Side-chain chemistry of an antibody designed against ribosomal protein bL28

The target was bL28, a protein of the large subunit of the bacterial ribosome.

Target sequence: MSRVCEITGKSPMTGNNVSHSQRHTKRRFLPNLQEKSMFSETLNRMVSLRLSTNAMRTIDKFGGFDAFMLNVKNRNTETFSTAAKRLRKLVIKKSSEEN

The binder was an antibody Fv that began as: VH: QVQLQQSGPRLVRPSQTLSLTCAISGDSITSRFVFWSWIRQSPSRGLEWLGRTKVRGRRLDDYAVSVKSRITVNPDTSRNQFTLQLNSVTPEDTALYYCARSQVRIEMLPFVLEYWGQGTLVTVSS VL: QSALTQPASVSGSPGQSITISCTGTSSGGIRLDYLSWYQQHPDKAPKVLLYEVSKRPSGVSSRFSGSKSGNTASLTISGLQAEDQADYHCSSVDSDYLIVFGGGTKLTVL

The site was largely helical. It centered on target Lys61, Phe62 and Gly63, continued along Ala67, Leu70 and Asn71, and included acidic Glu41, Asp60 and Asp66 and basic Lys73 and Arg75. Residues are numbered sequentially along each chain, without an antibody numbering scheme. Every structure and every verdict on binding was a computed prediction, with nothing measured. Each round tested one mutation against the baseline, the best design up to that point.

Round 1 tested light p.Tyr34Phe in CDR-L1, where the tyrosine rested against target Phe62. The mutation was predicted to be harmless, and the baseline stood. Phenylalanine made the same contact, suggesting that the hydroxyl added little.

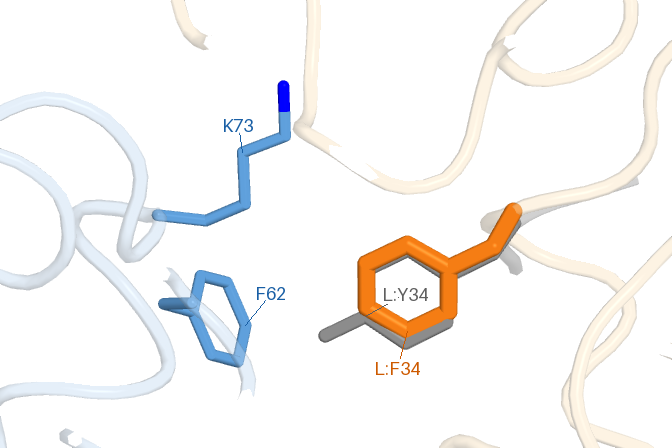
Light p.Tyr34Phe, with the old side chain in gray, the new one in orange, and target Phe62 and Lys73 in blue. Each close-up shows one of several predicted models, with close polar atoms joined by dashes; the text counts only contacts that most of the models share.

In round 2, heavy p.Phe35Ser replaced a CDR-H1 ring that lay against target Phe62 and Gly63. The variant ranked lower and was dropped. It could not be placed reliably on the target, so its contacts were uncertain, but a small polar serine probably could not cover the same surface.

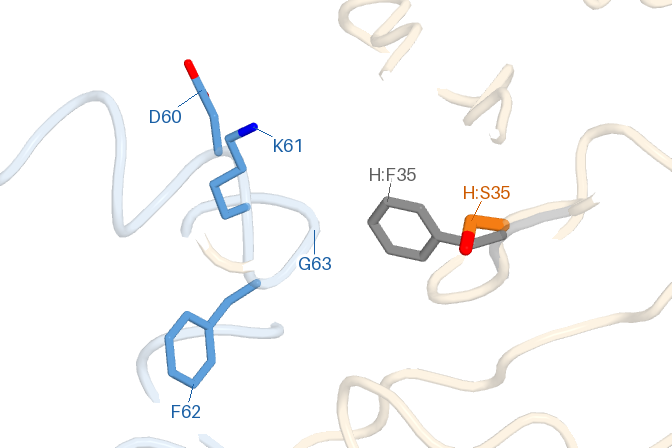
Heavy p.Phe35Ser, overlaid on the baseline pose, with target Asp60, Lys61, Phe62 and Gly63.

Round 3 introduced light p.Ile99Pro in CDR-L3, where isoleucine had no consistent contact with the target. This design ranked higher and became the baseline. Proline made no lasting contact either, but the surroundings of target Lys61 changed: heavy Arg52 hydrogen-bonded to its backbone, light Leu98 packed against it, and its salt bridge to heavy Asp62 disappeared. Proline restricts the backbone and may have acted by reshaping the loop.

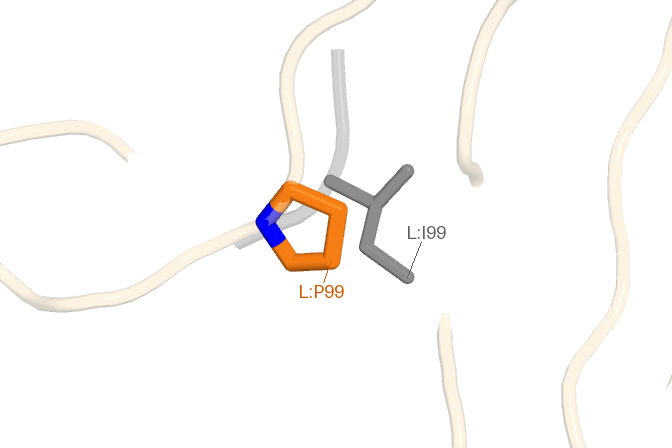
Light p.Ile99Pro, with no target residue near enough to draw.

Heavy p.Leu109Asn, in round 4, altered a CDR-H3 leucine that leaned on target Asn71. It was predicted to be very helpful and was carried forward. The asparagine only grazed that residue, but heavy Val104 now packed against it and heavy Met108 formed a backbone hydrogen bond to it. The more polar side chain perhaps let the rest of the loop settle against the helix.

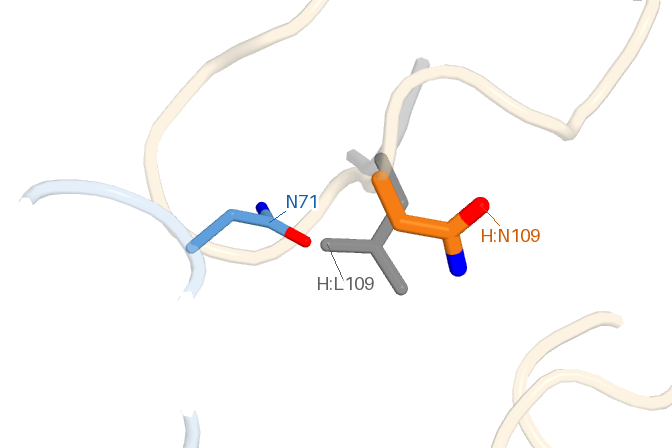
Heavy p.Leu109Asn beside target Asn71.

Round 5 tried heavy p.Arg52Leu in CDR-H2, where arginine hydrogen-bonded to the backbone of target Lys61. The design ranked far lower, so arginine stayed. Leucine made no stable contact, and packing by heavy Leu60, Asp62 and Val104 thinned, although the Asp62 salt bridge returned. Arginine's reach and hydrogen-bond donors probably helped position its neighbors.

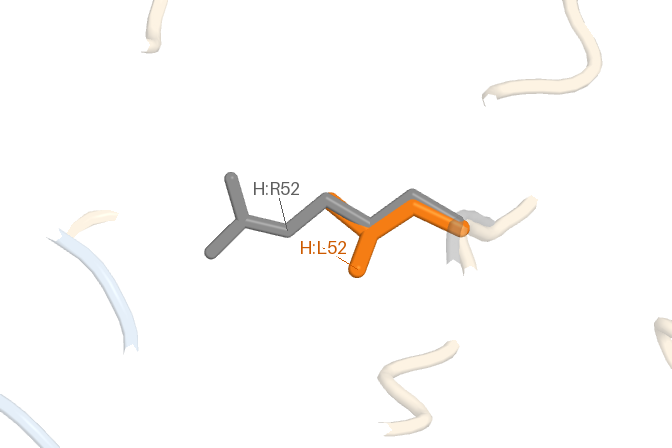
Heavy p.Arg52Leu, with the earlier binder overlaid on the new pose and no target residue in drawing range.

In round 6, heavy p.Arg105Thr changed a CDR-H3 residue joined to target Asn71 by a backbone hydrogen bond. Predicted to be helpful, it entered the baseline. Threonine kept the bond, while light Leu98 slipped off target Lys61. These contacts did not explain the gain, though a compact side chain may have suited the loop.

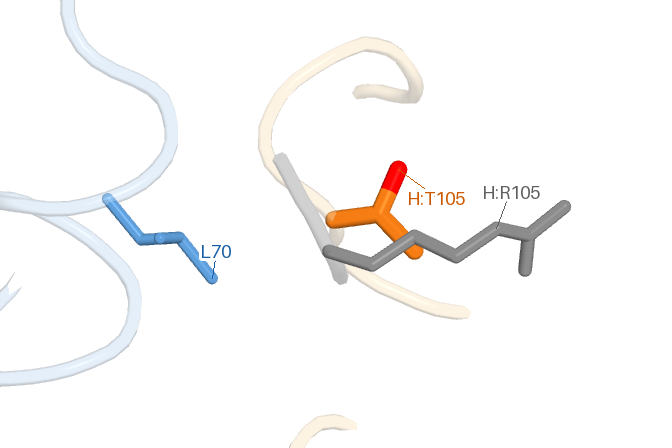
Heavy p.Arg105Thr near target Leu70.

Round 7 made heavy p.Arg56Glu in CDR-H2, at an arginine salt-bridged to target Glu41. The mutation was predicted to be very harmful and was rejected. The new carboxylate sat close to the target's, most likely turning attraction into repulsion.

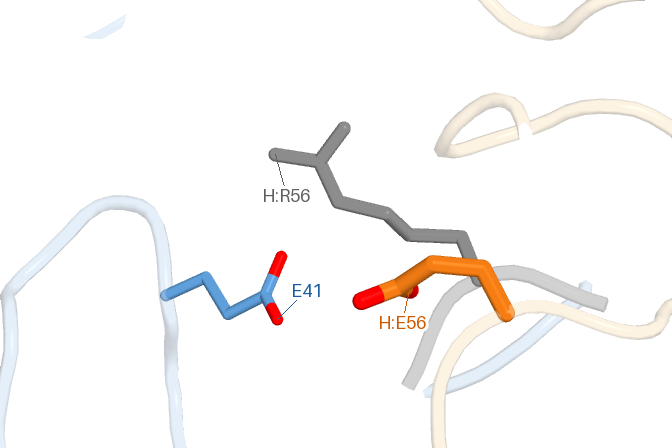
Heavy p.Arg56Glu with target Glu41.

Heavy p.Glu107Lys followed in round 8, at a CDR-H3 glutamate that only brushed target Asn71 and Lys73. It ranked lower and was set aside. Lysine found no regular partner, and heavy Ile106 came away from target Leu70. A positive charge near target Lys73 may have displaced the loop.

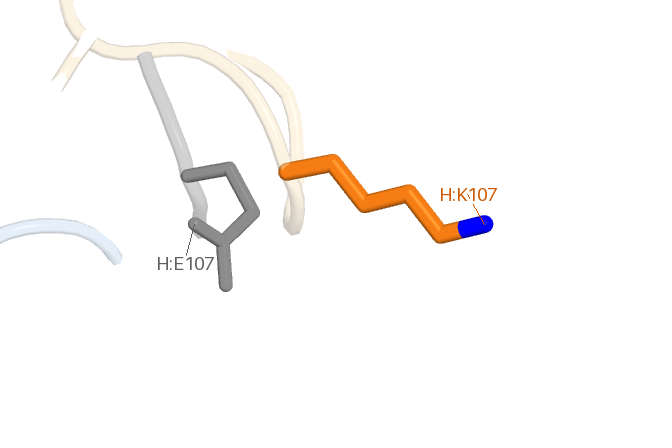
Heavy p.Glu107Lys, with no target residue close enough to show.

Round 9 examined heavy p.Arg32Lys in CDR-H1. The arginine lay against target Glu41, formed salt bridges with Glu41, Asp66 and Glu98, and hydrogen-bonded to Thr42. The ranking hardly moved, and the baseline was retained. Lysine kept only the Thr42 and Glu98 interactions, while heavy Ile106 gained a backbone hydrogen bond to target Asn71. Arginine's full network was apparently dispensable.

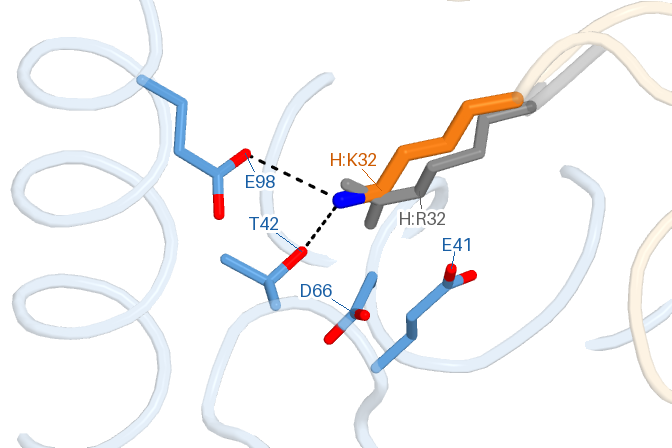
Heavy p.Arg32Lys among target Glu41, Thr42, Asp66 and Glu98.

In round 10, light p.Tyr97Phe modified a CDR-L3 ring nestled against target Thr58, Lys61 and Phe62. It was predicted to be harmless but was not adopted. Phenylalanine preserved that packing, which pointed to the ring as the useful part.

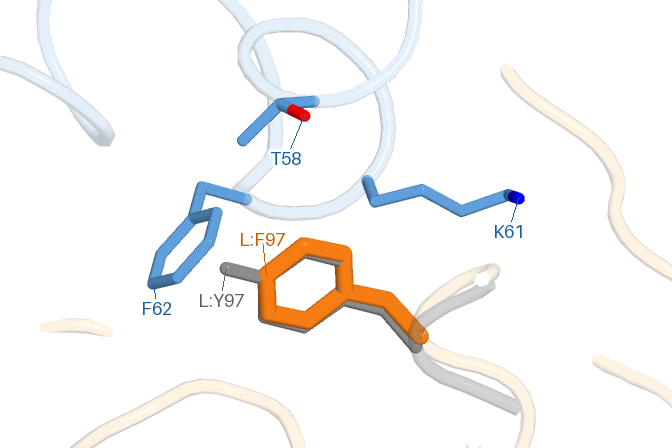
Light p.Tyr97Phe with target Thr58, Lys61 and Phe62.

Round 11 brought heavy p.Val104Ala, shortening a CDR-H3 side chain that touched target Ala67 and Asn71. The variant ranked about level, leaving the baseline unchanged. Alanine reached only Ala67, but heavy Asn109 and Pro110 packed against target Asn71, and heavy Ile106 met target Ser96. Heavy Arg32 lost its polar links to target Glu41, Thr42 and Asp66. These gains and losses may have balanced.

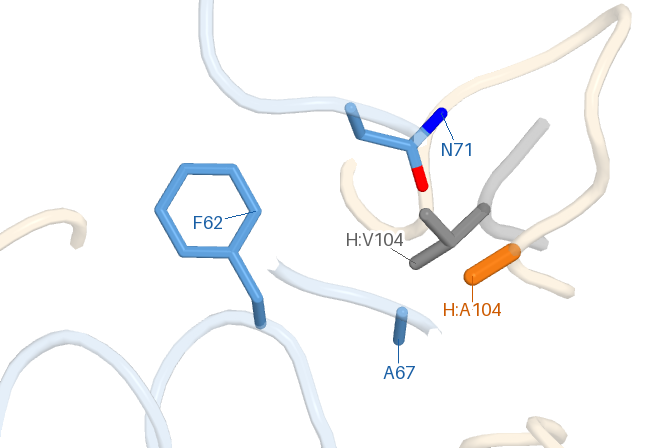
Heavy p.Val104Ala near target Phe62, Ala67 and Asn71.

Heavy p.Lys54Asn, in round 12, replaced a CDR-H2 lysine lying against target Gly63. It ranked far lower and was discarded. Asparagine held no persistent contact, and heavy Arg32 lost its salt bridge to target Glu98. Glycine leaves the backbone exposed, and the shorter asparagine probably could not reach that surface.

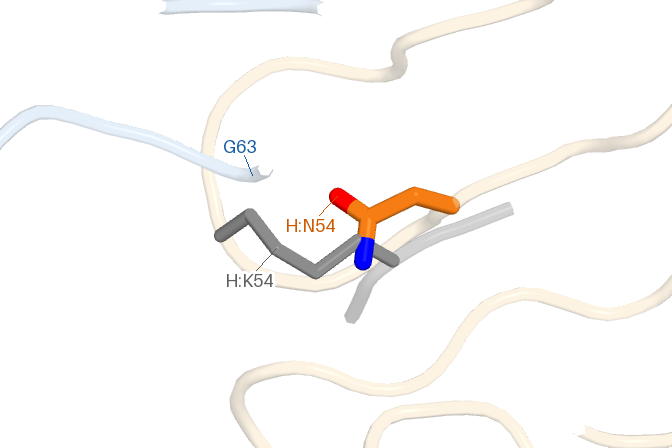
Heavy p.Lys54Asn beside target Gly63.

Round 13 tested heavy p.Thr105Tyr, at the threonine with a backbone hydrogen bond to target Asn71. It was predicted to be strongly harmful, and threonine remained. Tyrosine merely skimmed target Asn99, and both it and heavy Met108 lacked the backbone bond to Asn71. New contacts from heavy Pro110 and light Tyr34 to target Asn71, and from light Asp33 to target Lys73, did not compensate. The bulky ring likely pushed the loop out of register.

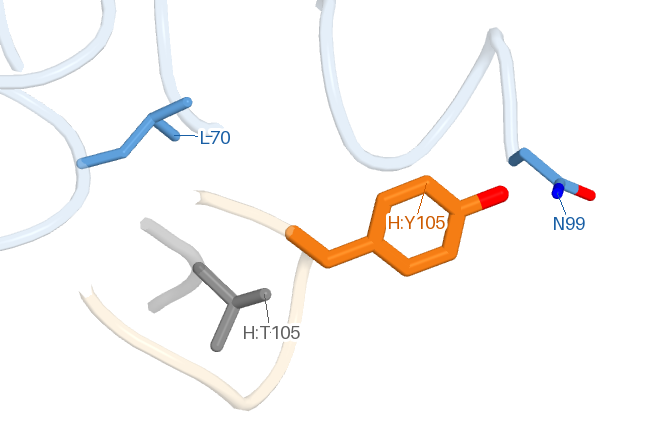
Heavy p.Thr105Tyr with target Leu70 and Asn99.

In round 14, light p.Tyr97Arg exchanged the ring that sat against target Thr58, Lys61 and Phe62. The design ranked far lower and was not kept. Arginine instead packed against target Arg45, outside the original site. Losing the aromatic surface and adding a positive charge beside target Lys61 plausibly shifted the pose.

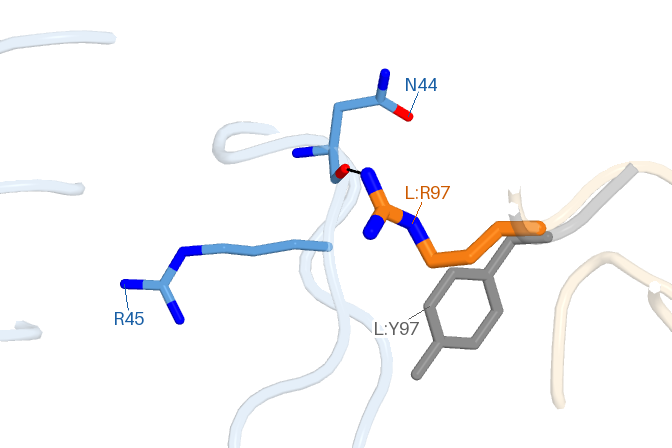
Light p.Tyr97Arg, with the earlier binder overlaid on the new pose, near target Asn44 and Arg45.

Round 15 introduced light p.Asp96His in CDR-L3, where aspartate had a backbone hydrogen bond to target Lys61. The mutation was predicted to be harmless, and the baseline held. Histidine retained the bond, which presumably depended little on the side chain.

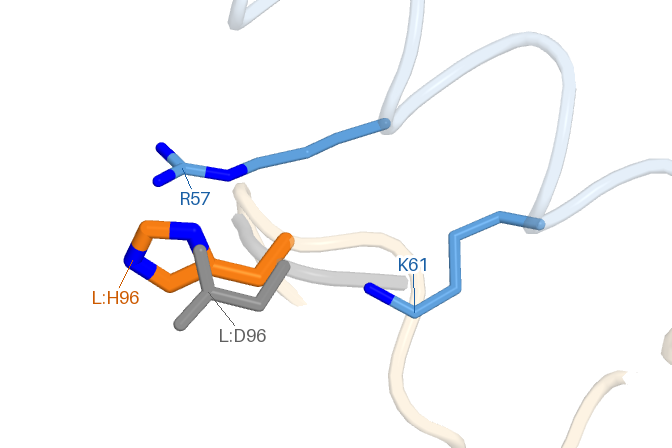
Light p.Asp96His with target Arg57 and Lys61.

Heavy p.Arg58Lys, in round 16, changed a CDR-H2 arginine salt-bridged to target Asp60. It ranked about the same, so arginine was retained. Lysine also paired with Asp60, despite lying near the like charge of target Lys36. Either basic residue seemed adequate.

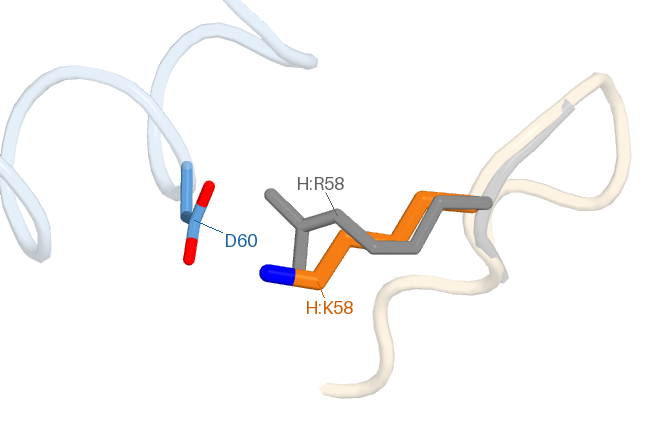
Heavy p.Arg58Lys beside target Asp60.

Round 17 tried heavy p.Phe33Tyr in CDR-H1, whose ring rested on target Asp66 and Ala67. Predicted to be harmless, it did not displace the baseline. Tyrosine kept that packing, touched target Leu70 and hydrogen-bonded to target Thr42. The cost of stripping water from the hydroxyl may have offset the added contacts.

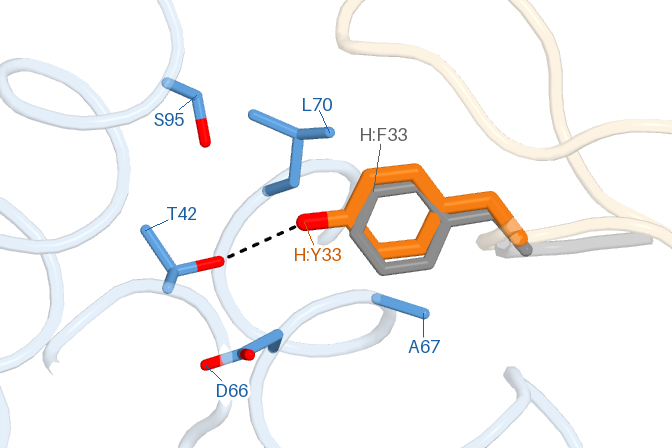
Heavy p.Phe33Tyr among target Thr42, Asp66, Ala67, Leu70 and Ser95.

The best design overall combined light p.Ile99Pro with heavy p.Leu109Asn and p.Arg105Thr. It ranked far higher than the start, and its interface was modeled with confidence.

Final sequence: VH: QVQLQQSGPRLVRPSQTLSLTCAISGDSITSRFVFWSWIRQSPSRGLEWLGRTKVRGRRLDDYAVSVKSRITVNPDTSRNQFTLQLNSVTPEDTALYYCARSQVTIEMNPFVLEYWGQGTLVTVSS VL: QSALTQPASVSGSPGQSITISCTGTSSGGIRLDYLSWYQQHPDKAPKVLLYEVSKRPSGVSSRFSGSKSGNTASLTISGLQAEDQADYHCSSVDSDYLPVFGGGTKLTVL

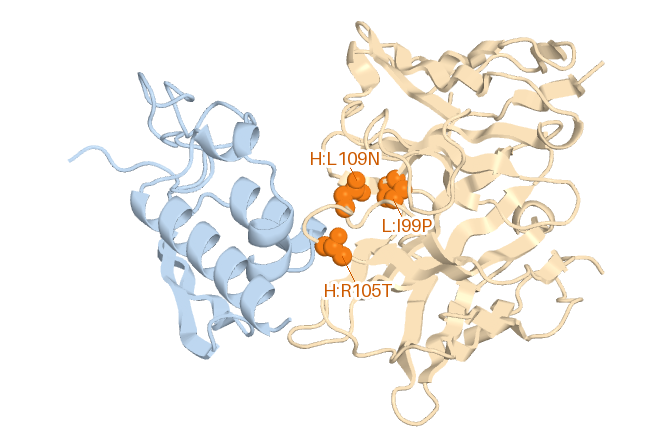
The whole final complex, with the target in pale blue, the binder in pale orange and the side chains that differ from the start as orange spheres.

Taken together, the predictions favored aromatic packing around target Phe62, supplied by heavy Phe35 and by either tyrosine or phenylalanine at light positions 34 and 97. They also favored long basic side chains in the heavy chain: Arg52 at the backbone of target Lys61, Lys54 over target Gly63, and Arg56 opposite target Glu41. Arginine and lysine served about equally at heavy positions 32 and 58, which faced acidic target residues.

Near target Asn71, the preference was for a CDR-H3 able to make backbone hydrogen bonds, with compact threonine at heavy position 105 and asparagine at 109. Proline at light position 99 appeared to help indirectly. Heavy positions 33 and 104 and light position 96 tolerated the substitutions tried.

The predictions argued against serine at heavy position 35, arginine at light position 97, shorter neutral residues at heavy positions 52 and 54, a bulky ring at heavy position 105, and charge reversal at heavy positions 56 and 107.